# Side-chain changes in a minibinder against a DUF4440 domain-containing protein

The target was a DUF4440 domain-containing protein from Bacteroidota.

Target sequence: MKINPSFLQLKTILIGIQFFQVHCGFSQEQKNSELYKTIMSKDSLLFNVGFNTCDISQFENLFSDDFEFYHDQDSISDKELFLVNLKKGICLPGKNYKVRRDLKTNSTEIYPLTKNGALYGALQIGIHQFSEISPGQKDKPGSIAKFTHVWLLKNGVWKLARSFSYDHKLEDNEKQHLKEIK

Starting binder sequence: MSPEFKLLKKFFELILKGARKYKDDPIMLKILALVVVDIFNNFEPAIKGFSEEEYSIISEIFEQLKKVFNQ

Here is the predicted structure of the unmutated complex.
Amino acid sequence: MKINPSFLQLKTILIGIQFFQVHCGFSQEQKNSELYKTIMSKDSLLFNVGFNTCDISQFENLFSDDFEFYHDQDSISDKELFLVNLKKGICLPGKNYKVRRDLKTNSTEIYPLTKNGALYGALQIGIHQFSEISPGQKDKPGSIAKFTHVWLLKNGVWKLARSFSYDHKLEDNEKQHLKEIK
Amino acid sequence: MSPEFKLLKKFFELILKGARKYKDDPIMLKILALVVVDIFNNFEPAIKGFSEEEYSIISEIFEQLKKVFNQ
């Protein structure tokens, strides 16, 4: 029983990539730092106000013009496609149910991004869960996902430029239903 | 070609595009490398079943990623 040589070669290349990502010395922000508070405030505007109440203006304001959404079990969306899917999907007026995103308590890590000693962004890593909320019904738990958000600071304005989401712990049918922004 | 291959090829190609865009940002490159490794591990059972043609395509994308990461 021999390992496929082509798979083994691919793993060898992957190991080279892993050595590159092996720990650089950047320090996590403390919860009481100004940067941590700022990013958590932006996260709340985007999800607690935007996603959870279907206030589309939060996405329009907080997404950079070149925003991209990367999902491991879906297609990749730019800003325009993401907004169209949101409006036609979970935020379509008259739906019988809503989808709520909850950030997992104490899961958020925030790292400053600096170049030549100047802050230009922040990396937000965390875990969030999505639930289906129907009037008169018990909340229906959906996907739980690991996410990475790249926030960029330009001319004093914070924008979300990249969002990466991984749904490696959920049933495929439920994940696909909840991940698609109809 | 399998549905898993088509999805992974597209996603790794988009990560390569991102890596080239951020080639002068070592922290972003490390984030992208982490994402590549995590995705591969998540799909490893499906990847083990790839054809020789599918392996060749993914290996080429990974070689290009490695070049950008190690510049």

All structures and effects on binding described here were computed by a model, not measured.

## Binder helices 1 and 2

The first trial, K30V in binder helix 2, left predicted binding unchanged. Valine lay against target F20 and C24, as lysine had, while binder I31 lost contact with target L123 and binder V37 with target L14. The starting design remained the parent, the best design so far and the basis for the next mutation.

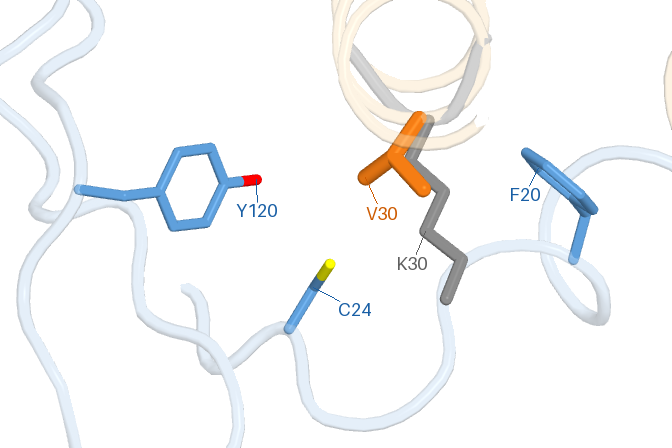
K30V near target F20, C24 and Y120, with the old binder laid onto the new pose, the old side chain gray, the new one orange and target residues blue. Dashes in these pictures mark polar contacts in a single prediction; the description keeps to bonds found in a majority of the models.

L7S, in helix 1, improved predicted binding and was carried forward. Leucine had rested against target Q73, whereas serine formed a hydrogen bond to target D72. A small hydroxyl group plausibly suited this acidic loop better than a hydrocarbon. Among other shifts, binder F11 gained contact with target F164 and binder F43 with target Y166, which may also have contributed.

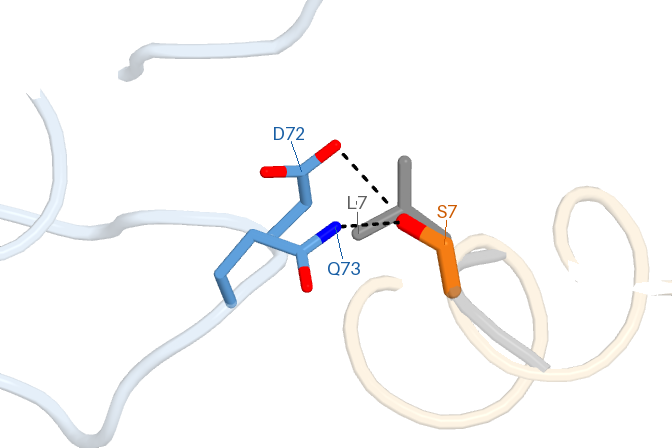
L7S beside target D72 and Q73, with the old binder laid onto the new pose.

With K48M in helix 2, predicted binding stayed about level, and lysine was retained. Both side chains leaned on target F7, suggesting that the hydrocarbon stem of lysine already offered the ring what methionine could.

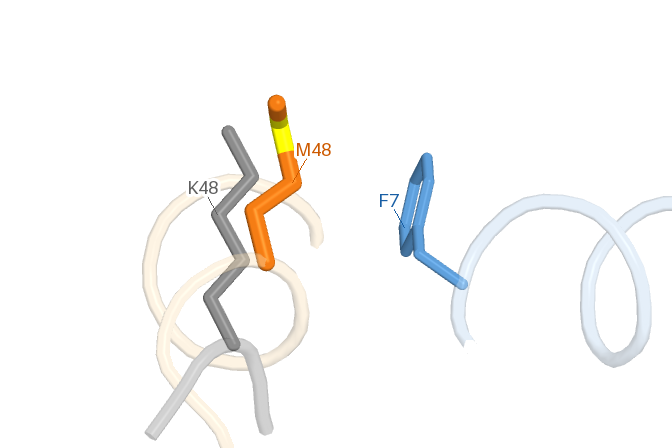
K48M next to target F7.

K30N made the design more likely to bind, by the model, and entered the parent. Lysine had only grazed target F20 and Q21, and asparagine brushed these and V22 just as lightly. Next door, binder I31 gained contact with target L113. Since valine had brought no benefit in an earlier parent, losing the charge seemed an incomplete explanation, and the faint local contacts did not supply a better one.

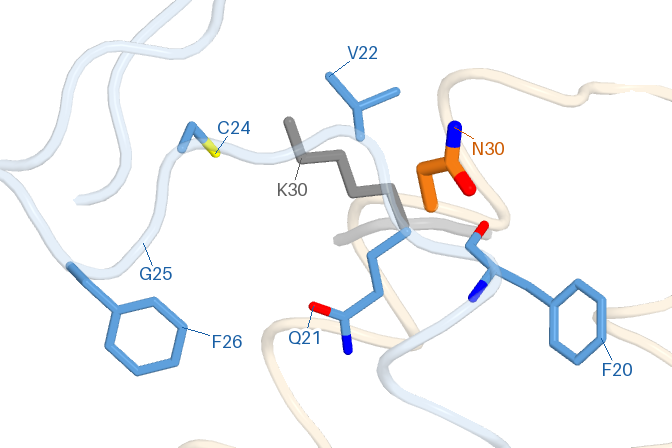
K30N among target F20, Q21, V22 and C24.

Predicted binding was reduced by S7A, so serine stayed. Alanine remained just within reach of target D72 but had no hydroxyl to bond with it. With both leucine and alanine faring worse than serine, the advantage probably came from the hydrogen bond and not simply from small size.

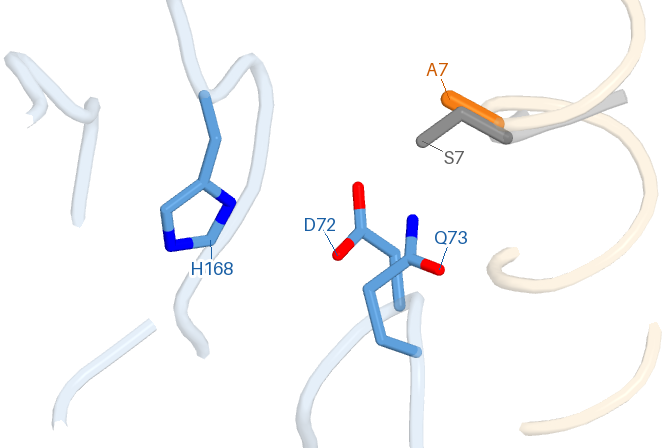
S7A near target D72, Q73 and H168.

F43G, in helix 2, reduced predicted binding and was dropped. The phenyl ring had sat against target Y166, while glycine made no consistent contact with the target. Losing that aromatic pairing was a likely cost, and glycine may also have loosened the helix.

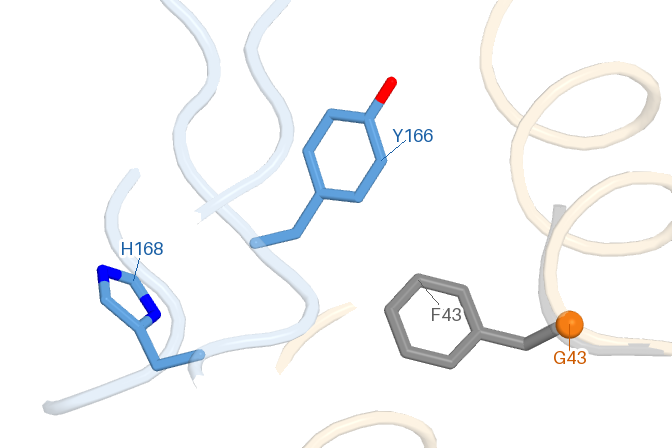
F43G beside target Y166 and H168.

F43Q also left the design less likely to bind, by the model. Glutamine kept the contact with target Y166 and added a hydrogen bond to target D167, yet this did not make up for the ring. Both substitutions pointed to a preference for a broad nonpolar face here, and phenylalanine was kept.

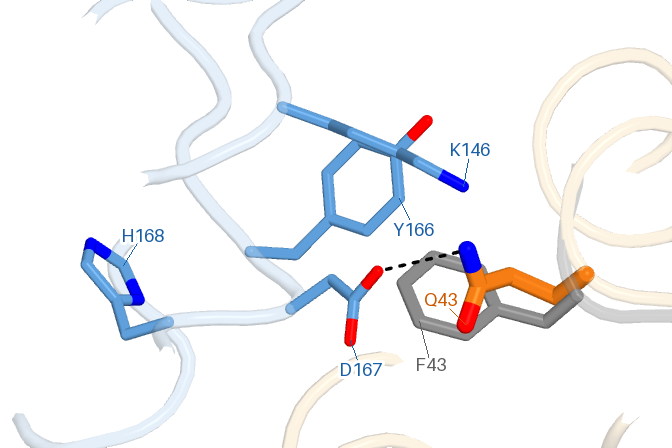
F43Q with target K146, Y166, D167 and H168.

## Along the target's N-terminal helix and the following loop

E63A, in binder helix 3, made no appreciable difference to predicted binding and was not adopted. Glutamate had lain against target I13, which alanine scarcely reached. That contact apparently contributed little.

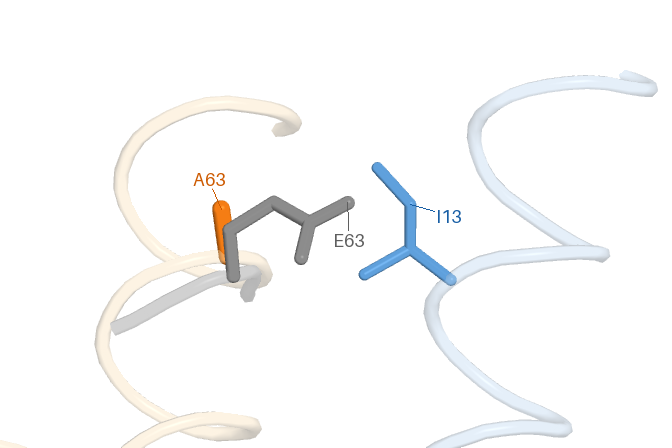
E63A next to target I13.

Shortening a helix 2 side chain with L34V reduced predicted binding, and leucine remained. Valine preserved the contact with target Q21 and added target C24, while binder K66 lost its contact with target I17. The local contacts did not explain the decline, although valine's shorter reach or lower helix propensity could have mattered.

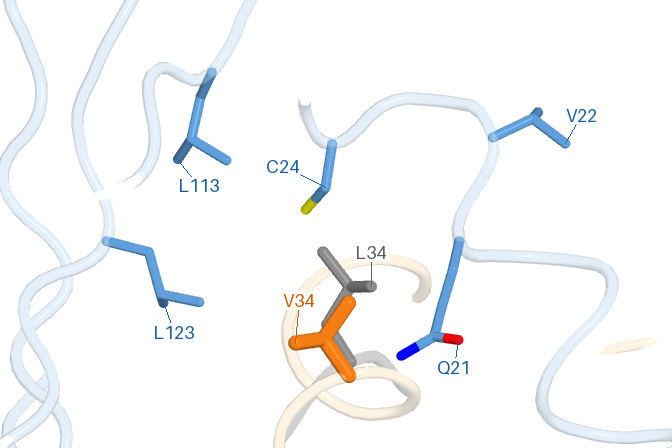
L34V among target Q21, C24, L113 and L123.

After F69T, near the end of helix 3, the model rated the design less likely to bind, and the mutation was discarded. Phenylalanine had covered target I17. Threonine met target F20 instead, and binder L65 picked up target I17. A small polar residue was presumably a poor replacement for a ring on this greasy stretch of helix.

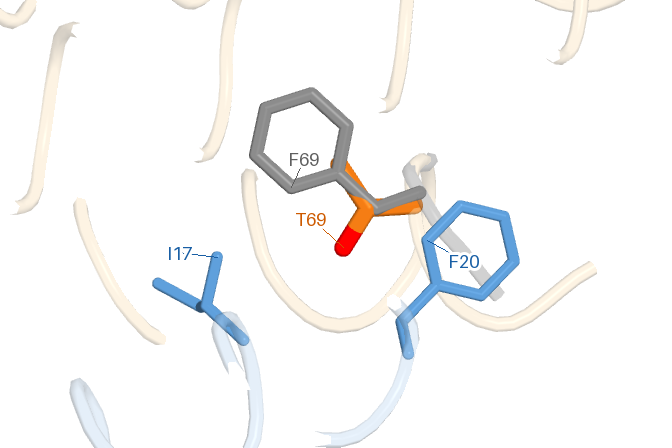
F69T beside target I17 and F20.

E63M left predicted binding essentially unchanged, so the parent stood. Methionine contacted target I13 as glutamate had. Acidic, small and long nonpolar side chains had now performed alike, marking binder position 63 as tolerant.

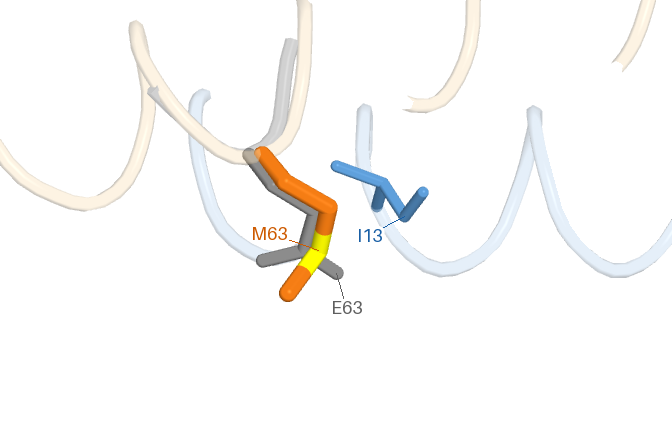
E63M next to target I13.

Introducing a ring into helix 3 with S59F reduced predicted binding and was not carried forward. Serine had only skimmed target L10 and I13, whereas phenylalanine pressed against target Q9 and I13. Binder K66 shifted from target I17 to I13, and binder F69 gained target F20. The added bulk may have disturbed how the helices lay together, despite the new contacts.

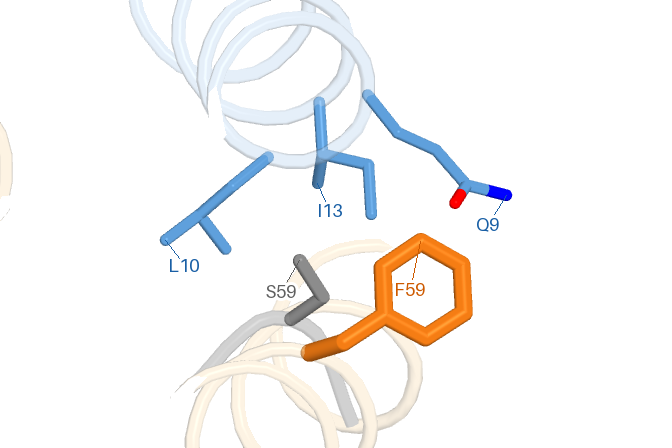
S59F near target Q9, L10 and I13.

F62L, a turn further along, improved predicted binding and became part of the parent. Phenylalanine had been in close contact with target L10, I13 and L14, while leucine made only light contact with target L10, I13 and I17. The contacts alone did not account for the gain. Possibly a smaller hydrophobic residue let helix 3 settle more comfortably against this aliphatic surface.

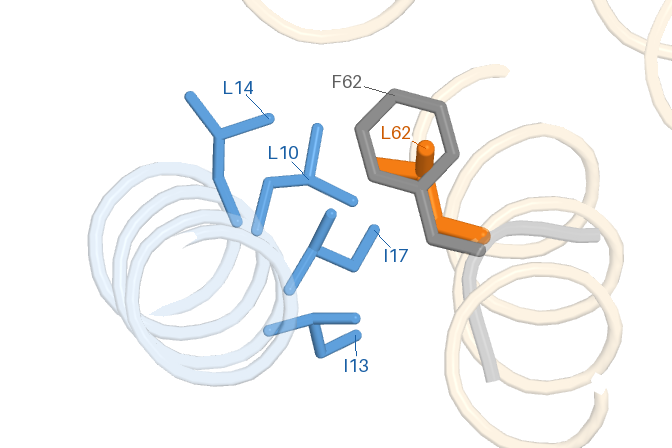
F62L facing target L10, I13, L14 and I17.

## The target's strands and neighboring loops

L14W, in binder helix 1, greatly reduced predicted binding and was rejected. Leucine had touched target I76, and tryptophan spread across target E68, Y70, I76 and F164. Meanwhile, binder S7 lost a hydrogen bond to the backbone of target D167, and binder F11 lost target H71 and D72. The large indole seemed to win its own contacts by displacing its neighbors along the helix.

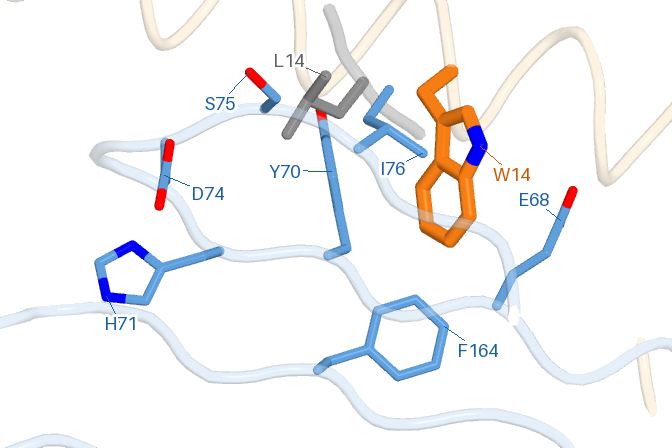
L14W among target E68, Y70, I76 and F164.

With F11I, also in helix 1, predicted binding was greatly improved, and the mutation was kept. Phenylalanine had spanned target Y70, H71, D72, F164, S165 and Y166, of which isoleucine retained Y70, D72 and Y166. Binder I15 now reached target F164, and binder I31 reached target Y120. A compact hydrophobic side chain may have fitted better among the target's aromatic rings, allowing other residues to close in. The gain came even though binder Y22 lost a hydrogen bond to target R162 and binder E4 approached the like-charged target D167.

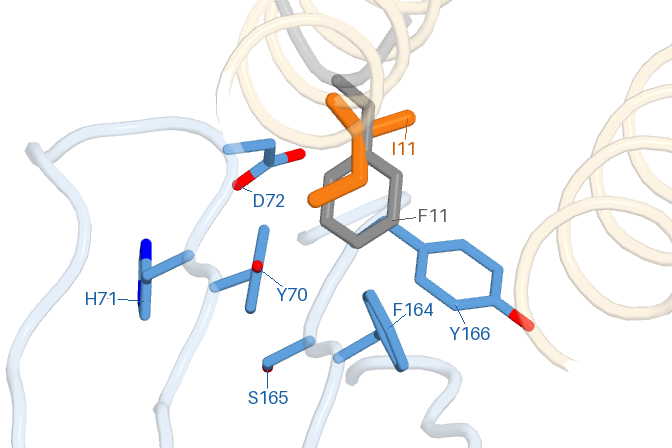
F11I with target Y70, H71, D72, F164, S165 and Y166.

L34I, in helix 2, left predicted binding about where it was, and the parent kept leucine. In this parent, leucine lightly touched target Q21, H23, L113 and L123, while isoleucine sat more firmly against Q21. Isoleucine is beta-branched like valine, so the earlier loss with valine may have reflected size more than branching, although the parents differed.

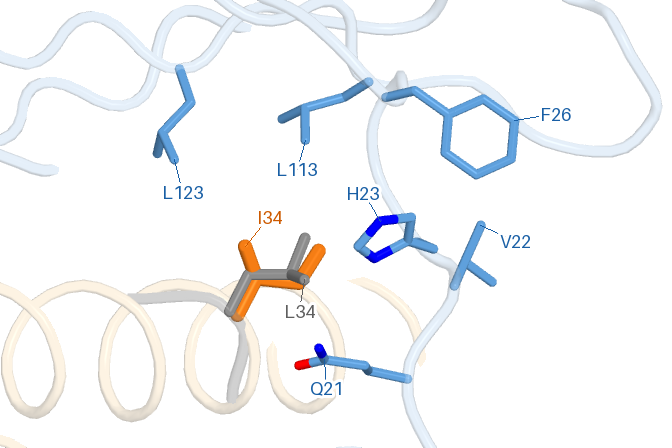
L34I near target Q21, H23, L113 and L123.

## The interface as a whole

The best design combined L7S, F11I, K30N and F62L, and its predicted binding was greatly improved over the start, with a confidently modelled interface.

Final binder sequence: MSPEFKSLKKIFELILKGARKYKDDPIMLNILALVVVDIFNNFEPAIKGFSEEEYSIISEILEQLKKVFNQ

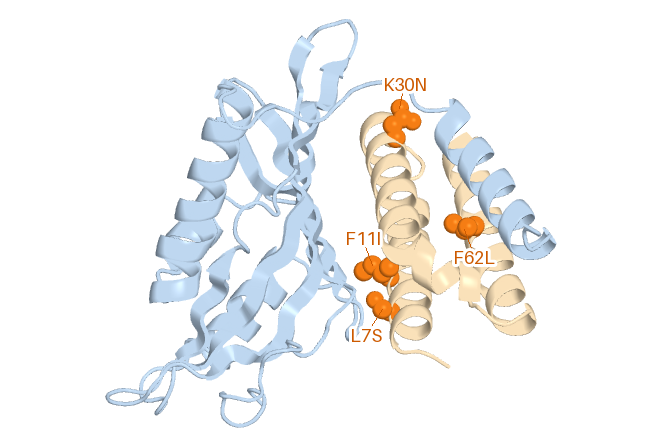
The whole final complex, with the target pale blue, the binder pale orange and the side chains that differ from the start as orange spheres.

Against the target's strands and adjoining loops, the predictions favored a small hydrogen-bonding residue at binder position 7, facing target D72, and medium aliphatic residues at binder positions 11 and 14, over target Y70, I76 and Y166. They also favored an aromatic ring at binder position 43, against target Y166.

Along the target's N-terminal helix and loop, the model preferred leucine to phenylalanine at binder position 62, a small residue at 59, phenylalanine at 69, asparagine at 30, and leucine or isoleucine at 34. Binder positions 48 and 63 tolerated the substitutions tried. Binder F40 and Y55 covered target F7 and L10, and binder E44 formed a salt bridge with target K11, though no trial tested their importance.

The predictions argued against large rings at binder positions 11, 14, 59 and 62, against removing the rings at 43 and 69 or the hydroxyl at 7, and against shortening 34 to valine. Overall, they favored side chains sized to each site, even where a bulkier one touched more of the target.